Target, a DUF2508 family protein from Bacillaceae: MKVEEVNMKMSTEDKLHVLQELREDIGEAAFRRAVAAVETKHILELMYYKGKRIERTELCNRVNLTLWGFGCEPMSYSWFRAWL

Starting binder, a nanobody numbered sequentially along its chain: QVQLQESGGGLVQAGGSLRLSCAASGTISSSYYMGWYRQAPGKEREFVATIDNDGLTLYADSVKGRFTISRDNAKNTVYLQMNSLKPEDTAVYYCAVRQKSYSGSYYRYDYWGQGTQVTVSS

Computed backbone of the complex, before any changes:
């Protein structure tokens, strides 16, 4: 993994960690949306750095894996697409 | 160490506006949230708004649509624009920075300002 990719991953992990600590303050709905926003930005920045595109369904799937890891309800694809 | 200085509080009539500022000095990580909490007399401190270093904003439901958080990265300063103020917004407003330690510790590093009073008269 290139140095810049490592830095992007560590930055995203730190943000998600701090966001988890804010979870009780902001509430579950806001937390779920914030996790999705942070993860979506991270994945899109990685794809841009690599000169690659990602299908919106695959992006949604990856974001839902992160949401699963936090115990959050997954987003439907129709909701995710409209939310973008 | 991070030091925070709030400004912009005061007395305002209901329906009015105020803009709070919070200037941060010291070492801030590249992955942090700056924001505002408030505490009214006899009540628990409550979350108001936060913004991360990339511009992602989060608001308490009670202030959505009336308050706007923003930041100036060059000045390491966060602002809270408070419009359509209500007597229920009367509180001491605290600036906060929340970040993770880079030393591999699980210590949460929360930094707080001394607070600025906002009083909304009816």
């Amino acid at each position: 993994m290139k140095v810049e990719e490592v830095n992007m991953k560590m930055s995203t992990e730190d943000k998600l960690h701090v966001l988890q600590e804010l979870r009780e303050d902001i509430g579950e709905a806001a937390f779920r949306r914030a996790v999705a926003a942070v993860e979506t930005k991270h994945i899109l920045e990685l794809m841009y750095y690599k000169g690659k595109r990602i299908e919106r369904t695959e992006l949604c799937n990856r974001v839902n894996l992160t949401l699963w890891g936090f115990g959050c309800e997954p987003m439907s694809y129709s909701w995710f697409r409209a939310w973008l | 160490q991070v030091q925070l200085q709030e400004s912009g509080g005061g007395l305002v009539q209901a329906g009015g506006s105020l803009r709070l500022s919070c200037a941060a000095s010291g070492t801030i990580s590249s992955s942090y949230y700056m924001g505002w909490y408030r505490q009214a007399p006899g009540k628990e401190r409550e979350f108001v708004a936060t913004i991360d270093n990339d511009g992602l904003t989060l608001y308490a439901d009670s202030v959505k649509g009336r308050f706007t958080i923003s930041r100036d990265n060059a000045k390491n300063t966060v602002y809270l624009q408070m419009n359509s103020l209500k007597p229920e917004d009367t509180a001491v407003y605290y600036c906060a920075v929340r970040q993770k330690s880079y030393s591999g510790s699980y210590y949460r590093y929360d930094y707080w300002g001394q607070g600025t009073q906002v009083t909304v008269s009816s």

The site is helical and runs from target Ser11 to Lys41. It mixes hydrophobic residues (Val18, Leu19, Leu22, Ile26, Ala34) with acidic (Asp14, Glu21, Asp25) and basic ones (Lys15, Arg33, Lys41). All structures and outcomes here are computational predictions, untested by experiment. Each design is compared with the parent sequence, the best so far, beginning with the starting binder, which has no reliable placement on the target.

The first design has alanine in place of Ser31 and histidine in place of Tyr33 in CDR1, with aspartate in place of Leu58 in CDR2. It is predicted to be deleterious. Neither binder docks convincingly, so contacts cannot explain the difference, and the parent sequence stays.

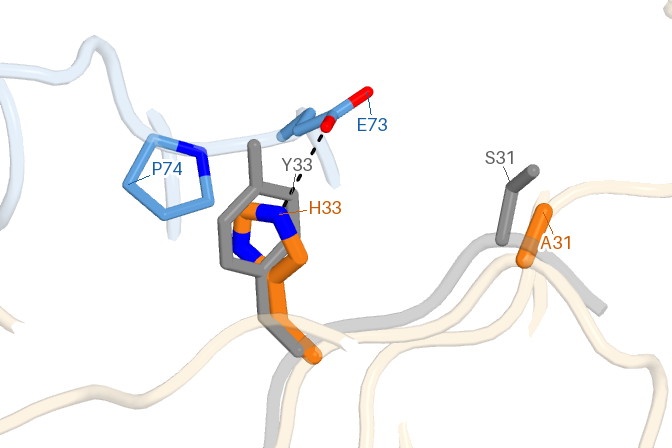
Histidine 33 and alanine 31 with target Glu73 and Pro74, the parent overlaid on the new pose, with old side chains gray, new ones orange and target residues blue. Here and below, any dashes link polar atoms that lie close in one sampled model; some don't hold up in repeat predictions, and the text doesn't count them.

Histidine in place of Tyr33, paired with asparagine in place of Asp54 in CDR2, is also predicted to be deleterious. The pair shrinks a ring and removes a negative charge, but again there is no dependable interface to interpret.

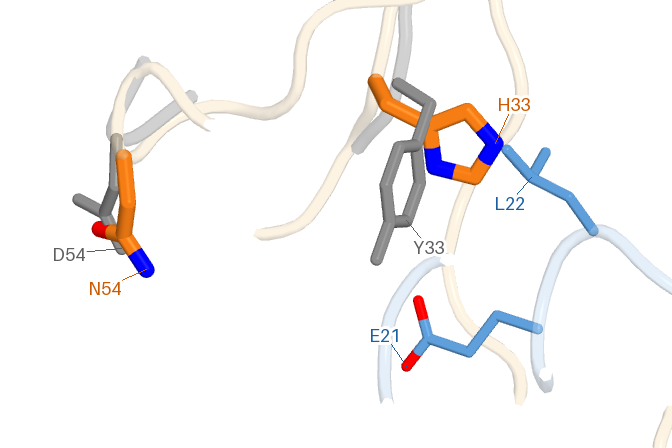
Histidine 33 and asparagine 54 with target Glu21 and Leu22, the parent overlaid on the new pose.

The next design has isoleucine in place of Ser31 and, in CDR3, alanine in place of Lys100 and arginine in place of Ser103. The combination is predicted to be beneficial and becomes the parent sequence. The binder now adopts a defined pose, with Ala100 against target Asp14, while Ile31 and Arg103 make no consistent contact. A small side chain may fit better at position 100, though no substitution is tested alone.

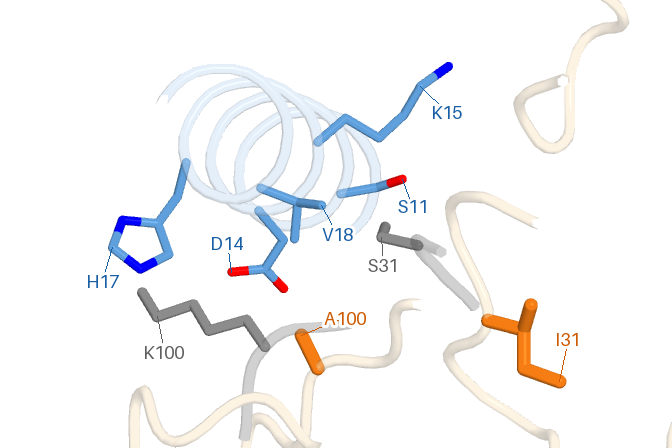
Alanine 100 and isoleucine 31 with target Ser11, Asp14, Lys15, His17 and Val18.

Asparagine in place of Tyr32 (CDR1) with valine in place of Arg108 (CDR3) is predicted to be strongly deleterious. In the parent, Tyr32 lies against target Ser11, Asp14 and Lys15 and hydrogen-bonds to Asp14, while Arg108 forms a salt bridge with target Glu21. The defined pose disappears, possibly because both polar anchors are disturbed together.

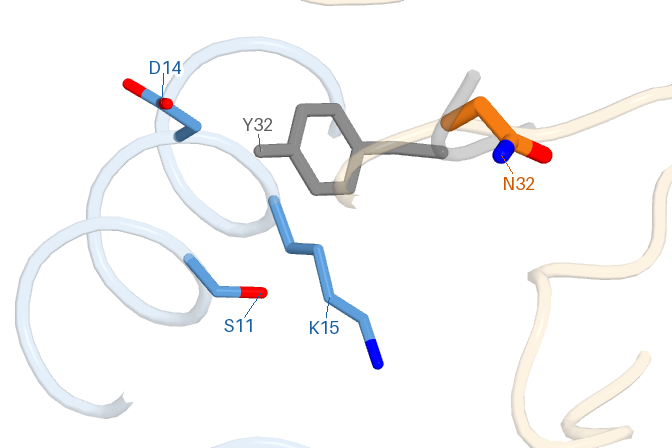
Asparagine 32, overlaid on the parent pose, with target Ser11, Asp14 and Lys15.

With arginine in place of Leu58 and serine in place of Arg98 (CDR3), the predicted effect is again strongly deleterious. Leu58 rests on target Ile26 and Ala34, a nonpolar patch poorly suited to a charge. Arg98 lies across target Val18 and Leu22 and pairs with Asp25, a reach serine lacks. Either change could account for the uncertain docking.

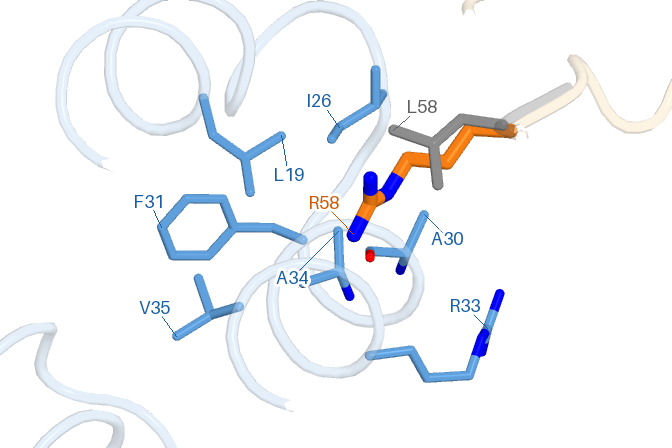
Arginine 58, overlaid on the parent pose, with target Ile26, Ala30, Arg33 and Ala34.

Methionine in place of Tyr33 and leucine in place of Arg98 are together predicted to be strongly deleterious. Tyr33 covers target Lys15, Val18, Leu19 and Leu22 and hydrogen-bonds to the Lys15 backbone. Both replacements are hydrophobic, yet the pose is lost, suggesting that ring shape, the arginine charge or both matter.

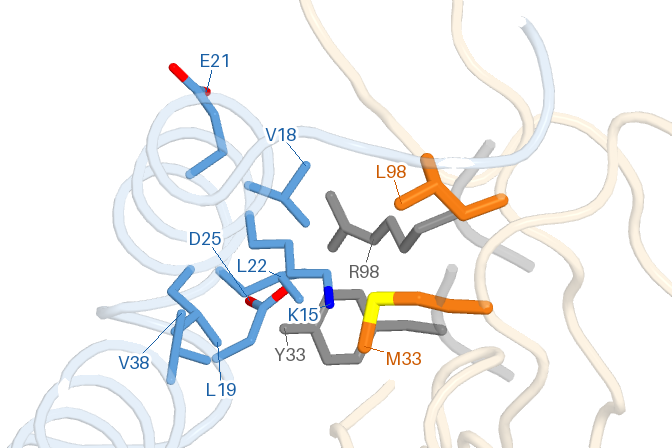
Methionine 33 and leucine 98 with target Lys15, Val18, Leu19, Leu22 and Asp25.

Another design has arginine in place of Tyr32, valine in place of Tyr33 and tyrosine in place of Asp52 (CDR2). It is predicted to be strongly deleterious. Both CDR1 rings contact target Lys15 in the parent, and Asp52 forms a salt bridge with it. Removing these partners and adding a positive charge nearby plausibly undermines docking.

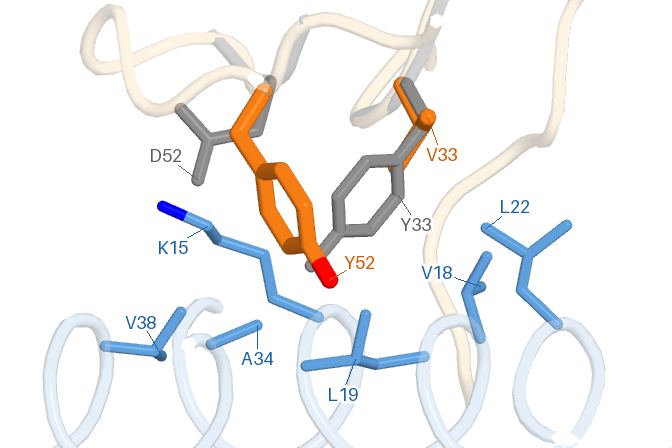
Tyrosine 52 and valine 33, overlaid on the parent pose, with target Lys15, Val18, Leu19 and Leu22.

Within CDR3, serine in place of Arg98, phenylalanine in place of Tyr102 and glutamine in place of Tyr106 give a strongly deleterious prediction. Tyr102 has no persistent contact and Tyr106 only grazes target His17. Losing Arg98 is therefore the likeliest reason that no clear pose remains.

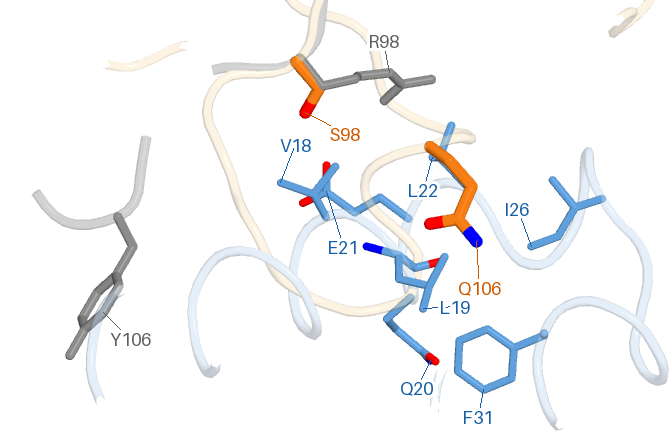
Serine 98 and glutamine 106, overlaid on the parent pose, with target Val18, Glu21 and Leu22.

Arginine in place of each of Tyr32, Asn53 (CDR2) and Tyr102 is predicted to be strongly deleterious. Asn53 accepts a hydrogen bond from target Lys15, which arginine cannot do with its side chain, and the new charges at 32 and 53 may repel that lysine. The binder's placement becomes uncertain.

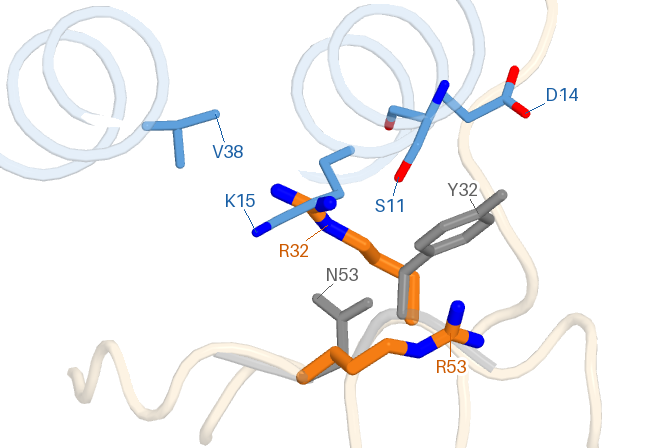
Arginines 32 and 53, overlaid on the parent pose, with target Ser11, Asp14 and Lys15.

A design with isoleucine in place of Tyr33, tryptophan in place of Asn53 and tyrosine in place of Arg108 is likewise predicted to be strongly deleterious. It gives up the ring on the hydrophobic patch and polar partners for target Lys15 and Glu21. Nonpolar bulk apparently does not compensate, as no reliable pose emerges.

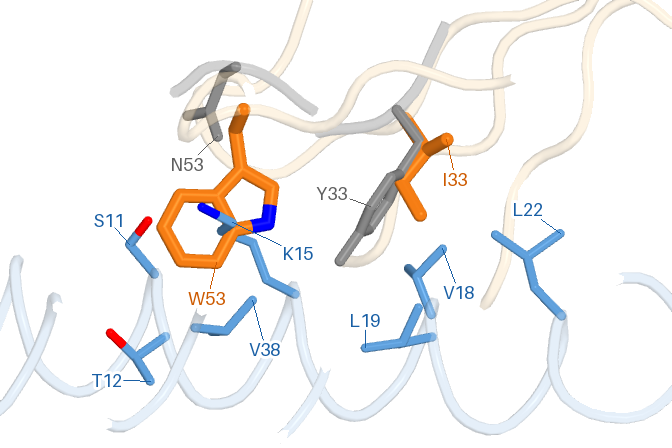
Isoleucine 33 and tryptophan 53, overlaid on the parent pose, with target Lys15, Val18, Leu19 and Leu22.

For serine in place of Tyr32, valine in place of Asn53 and tryptophan in place of Tyr102, the prediction is strongly deleterious. Serine offers little surface to target Asp14 and Lys15, and valine's side chain cannot hydrogen-bond to the lysine. These losses may together explain the poorly defined complex.

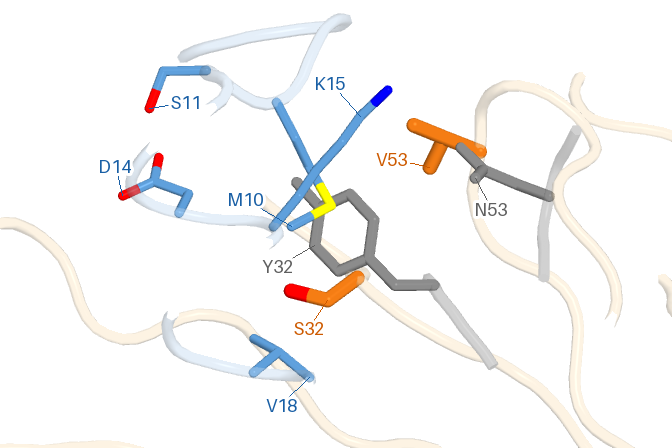
Serine 32 and valine 53 with target Ser11, Asp14, Lys15 and Val18.

Proline in place of Ala100 with valine in place of Arg108 is predicted to be strongly deleterious. Proline may constrain the loop where alanine meets target Asp14, and valine leaves target Glu21 without its salt bridge. The pose is not retained, and the parent sequence stands.

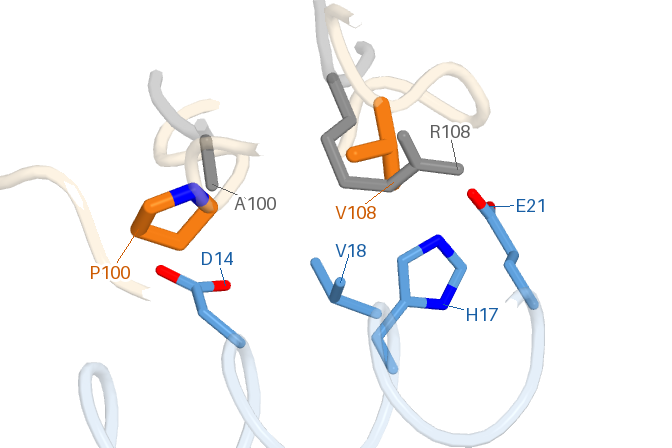
Valine 108 and proline 100, overlaid on the parent pose, with target Asp14, His17, Val18 and Glu21.

Leucine in place of Ile28 (CDR1) with phenylalanine in place of Tyr33 is predicted to be beneficial, and both substitutions enter the parent sequence. Position 28 stays out of steady contact. Phe33 still covers target Lys15, Val18, Leu19 and Leu22 without the backbone hydrogen bond, so the ring seems to matter more than the hydroxyl. Binder Ile31 takes over from Tyr32 against target Asp14 and Lys15, and binder Leu56 leaves target Ala37.

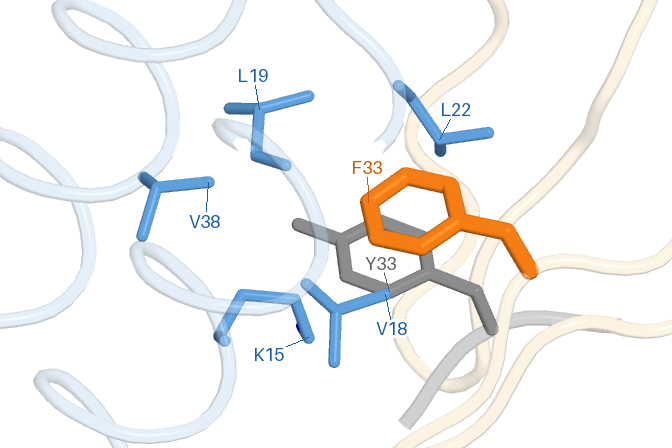
Phenylalanine 33 with target Lys15, Val18, Leu19, Leu22 and Val38.

Asparagine in place of Tyr32, proline in place of Tyr102 and threonine in place of Tyr109 (CDR3) are predicted to be strongly beneficial and are carried forward. None of these tyrosines contacts the target steadily in this parent, which may be why Asn32 is now tolerated. Asn32 and Pro102 also stay clear, whereas Thr109 hydrogen-bonds to target Glu21. Binder Arg98 replaces Arg108 as that glutamate's salt-bridge partner, and binder Lys64 no longer sits near the like-charged target Arg33. This rearrangement may underlie the gain, although individual contributions are unresolved.

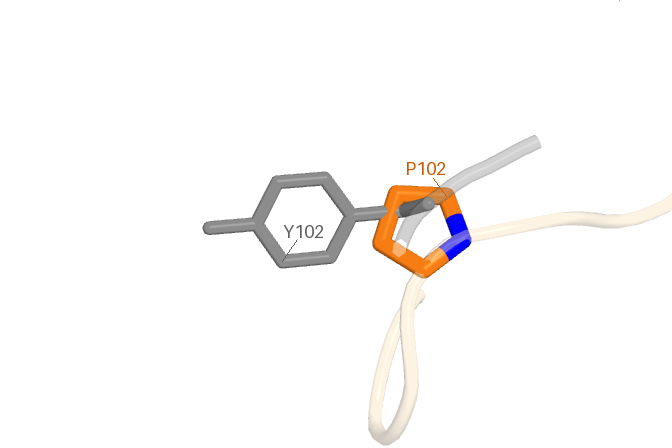
Proline 102, with no target residue close enough to be drawn.

Tyrosine in place of Ile31, leucine in place of Arg98 and histidine in place of Thr109 yield a strongly deleterious prediction. Tyr31 meets target Lys15 and Val18 but gives up Ser11 and Asp14. Leu98 still lies on Val18 and Leu22, yet neither it nor His109 makes a polar bond to Glu21. The salt bridge from binder Asp52 to target Lys15 also breaks, and Lys64 returns toward Arg33. Hydrophobic packing alone appears insufficient.

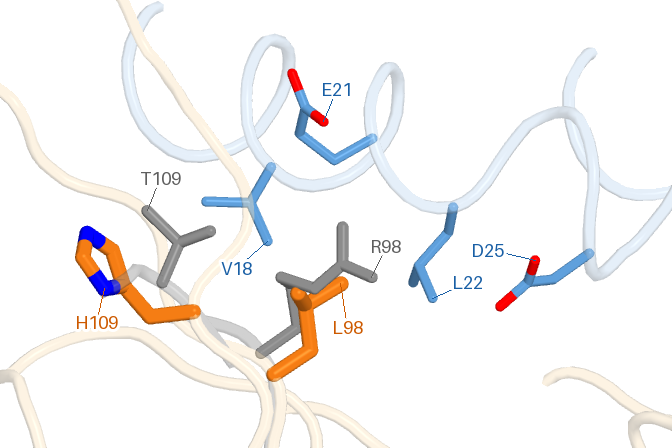
Leucine 98 and histidine 109 with target Val18, Glu21, Leu22 and Asp25.

Lysine in place of Ile31 with serine in place of Asn53 is predicted to be strongly deleterious. A positive charge replaces the nonpolar side chain beside target Lys15, and serine may be too short to preserve the hydrogen bond to it. No convincing pose survives.

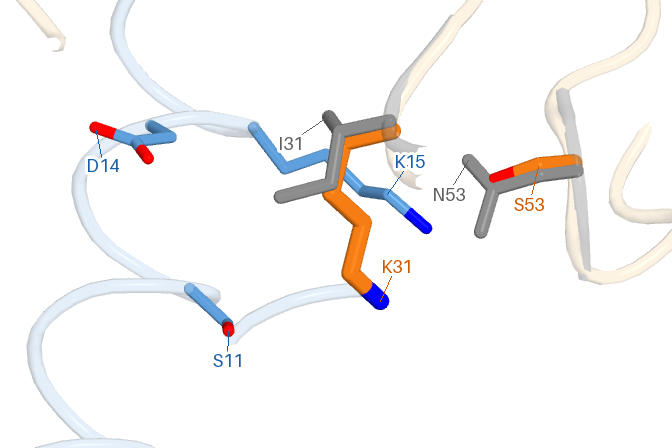
Lysine 31 and serine 53, overlaid on the parent pose, with target Ser11, Asp14 and Lys15.

The best design carries Leu28, Ile31, Asn32, Phe33, Ala100, Pro102, Arg103 and Thr109. It is predicted to be far better than the starting binder, with a confidently modelled interface.

Final sequence: QVQLQESGGGLVQAGGSLRLSCAASGTLSSINFMGWYRQAPGKEREFVATIDNDGLTLYADSVKGRFTISRDNAKNTVYLQMNSLKPEDTAVYYCAVRQASPRGSYYRTDYWGQGTQVTVSS

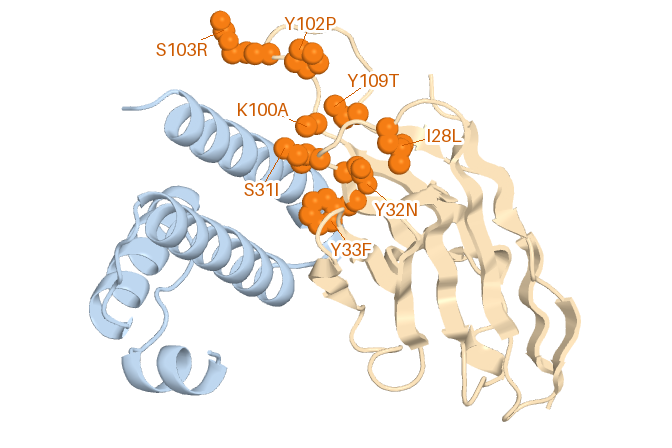
The final complex, with the target pale blue, the binder pale orange and side chains that differ from the start as orange spheres.

For this target, the predictions favor a hydrophobic center bordered by matched polar groups. Binder position 33 suits phenylalanine over target Val18, Leu19 and Leu22, and position 31 suits isoleucine against Ser11, Asp14 and Lys15. Binder Asp52, Asn53 and Asp54 supply acidic and hydrogen-bonding partners for target Lys15, with Asp54 also pairing with Lys41. Position 98 favors arginine, which spans the hydrophobic patch and joins binder Thr109 in engaging target Glu21. Leucines 56 and 58 cover target Ala34, while framework Tyr37 hydrogen-bonds to target Asp25 and framework Phe47 rests on Asp25 and Ile26.

The predictions disfavor positive charge near target Lys15, aliphatic residues or histidine at 33, and replacing Asn53 or Arg98. Because every design combines substitutions, these single-position preferences remain inferences.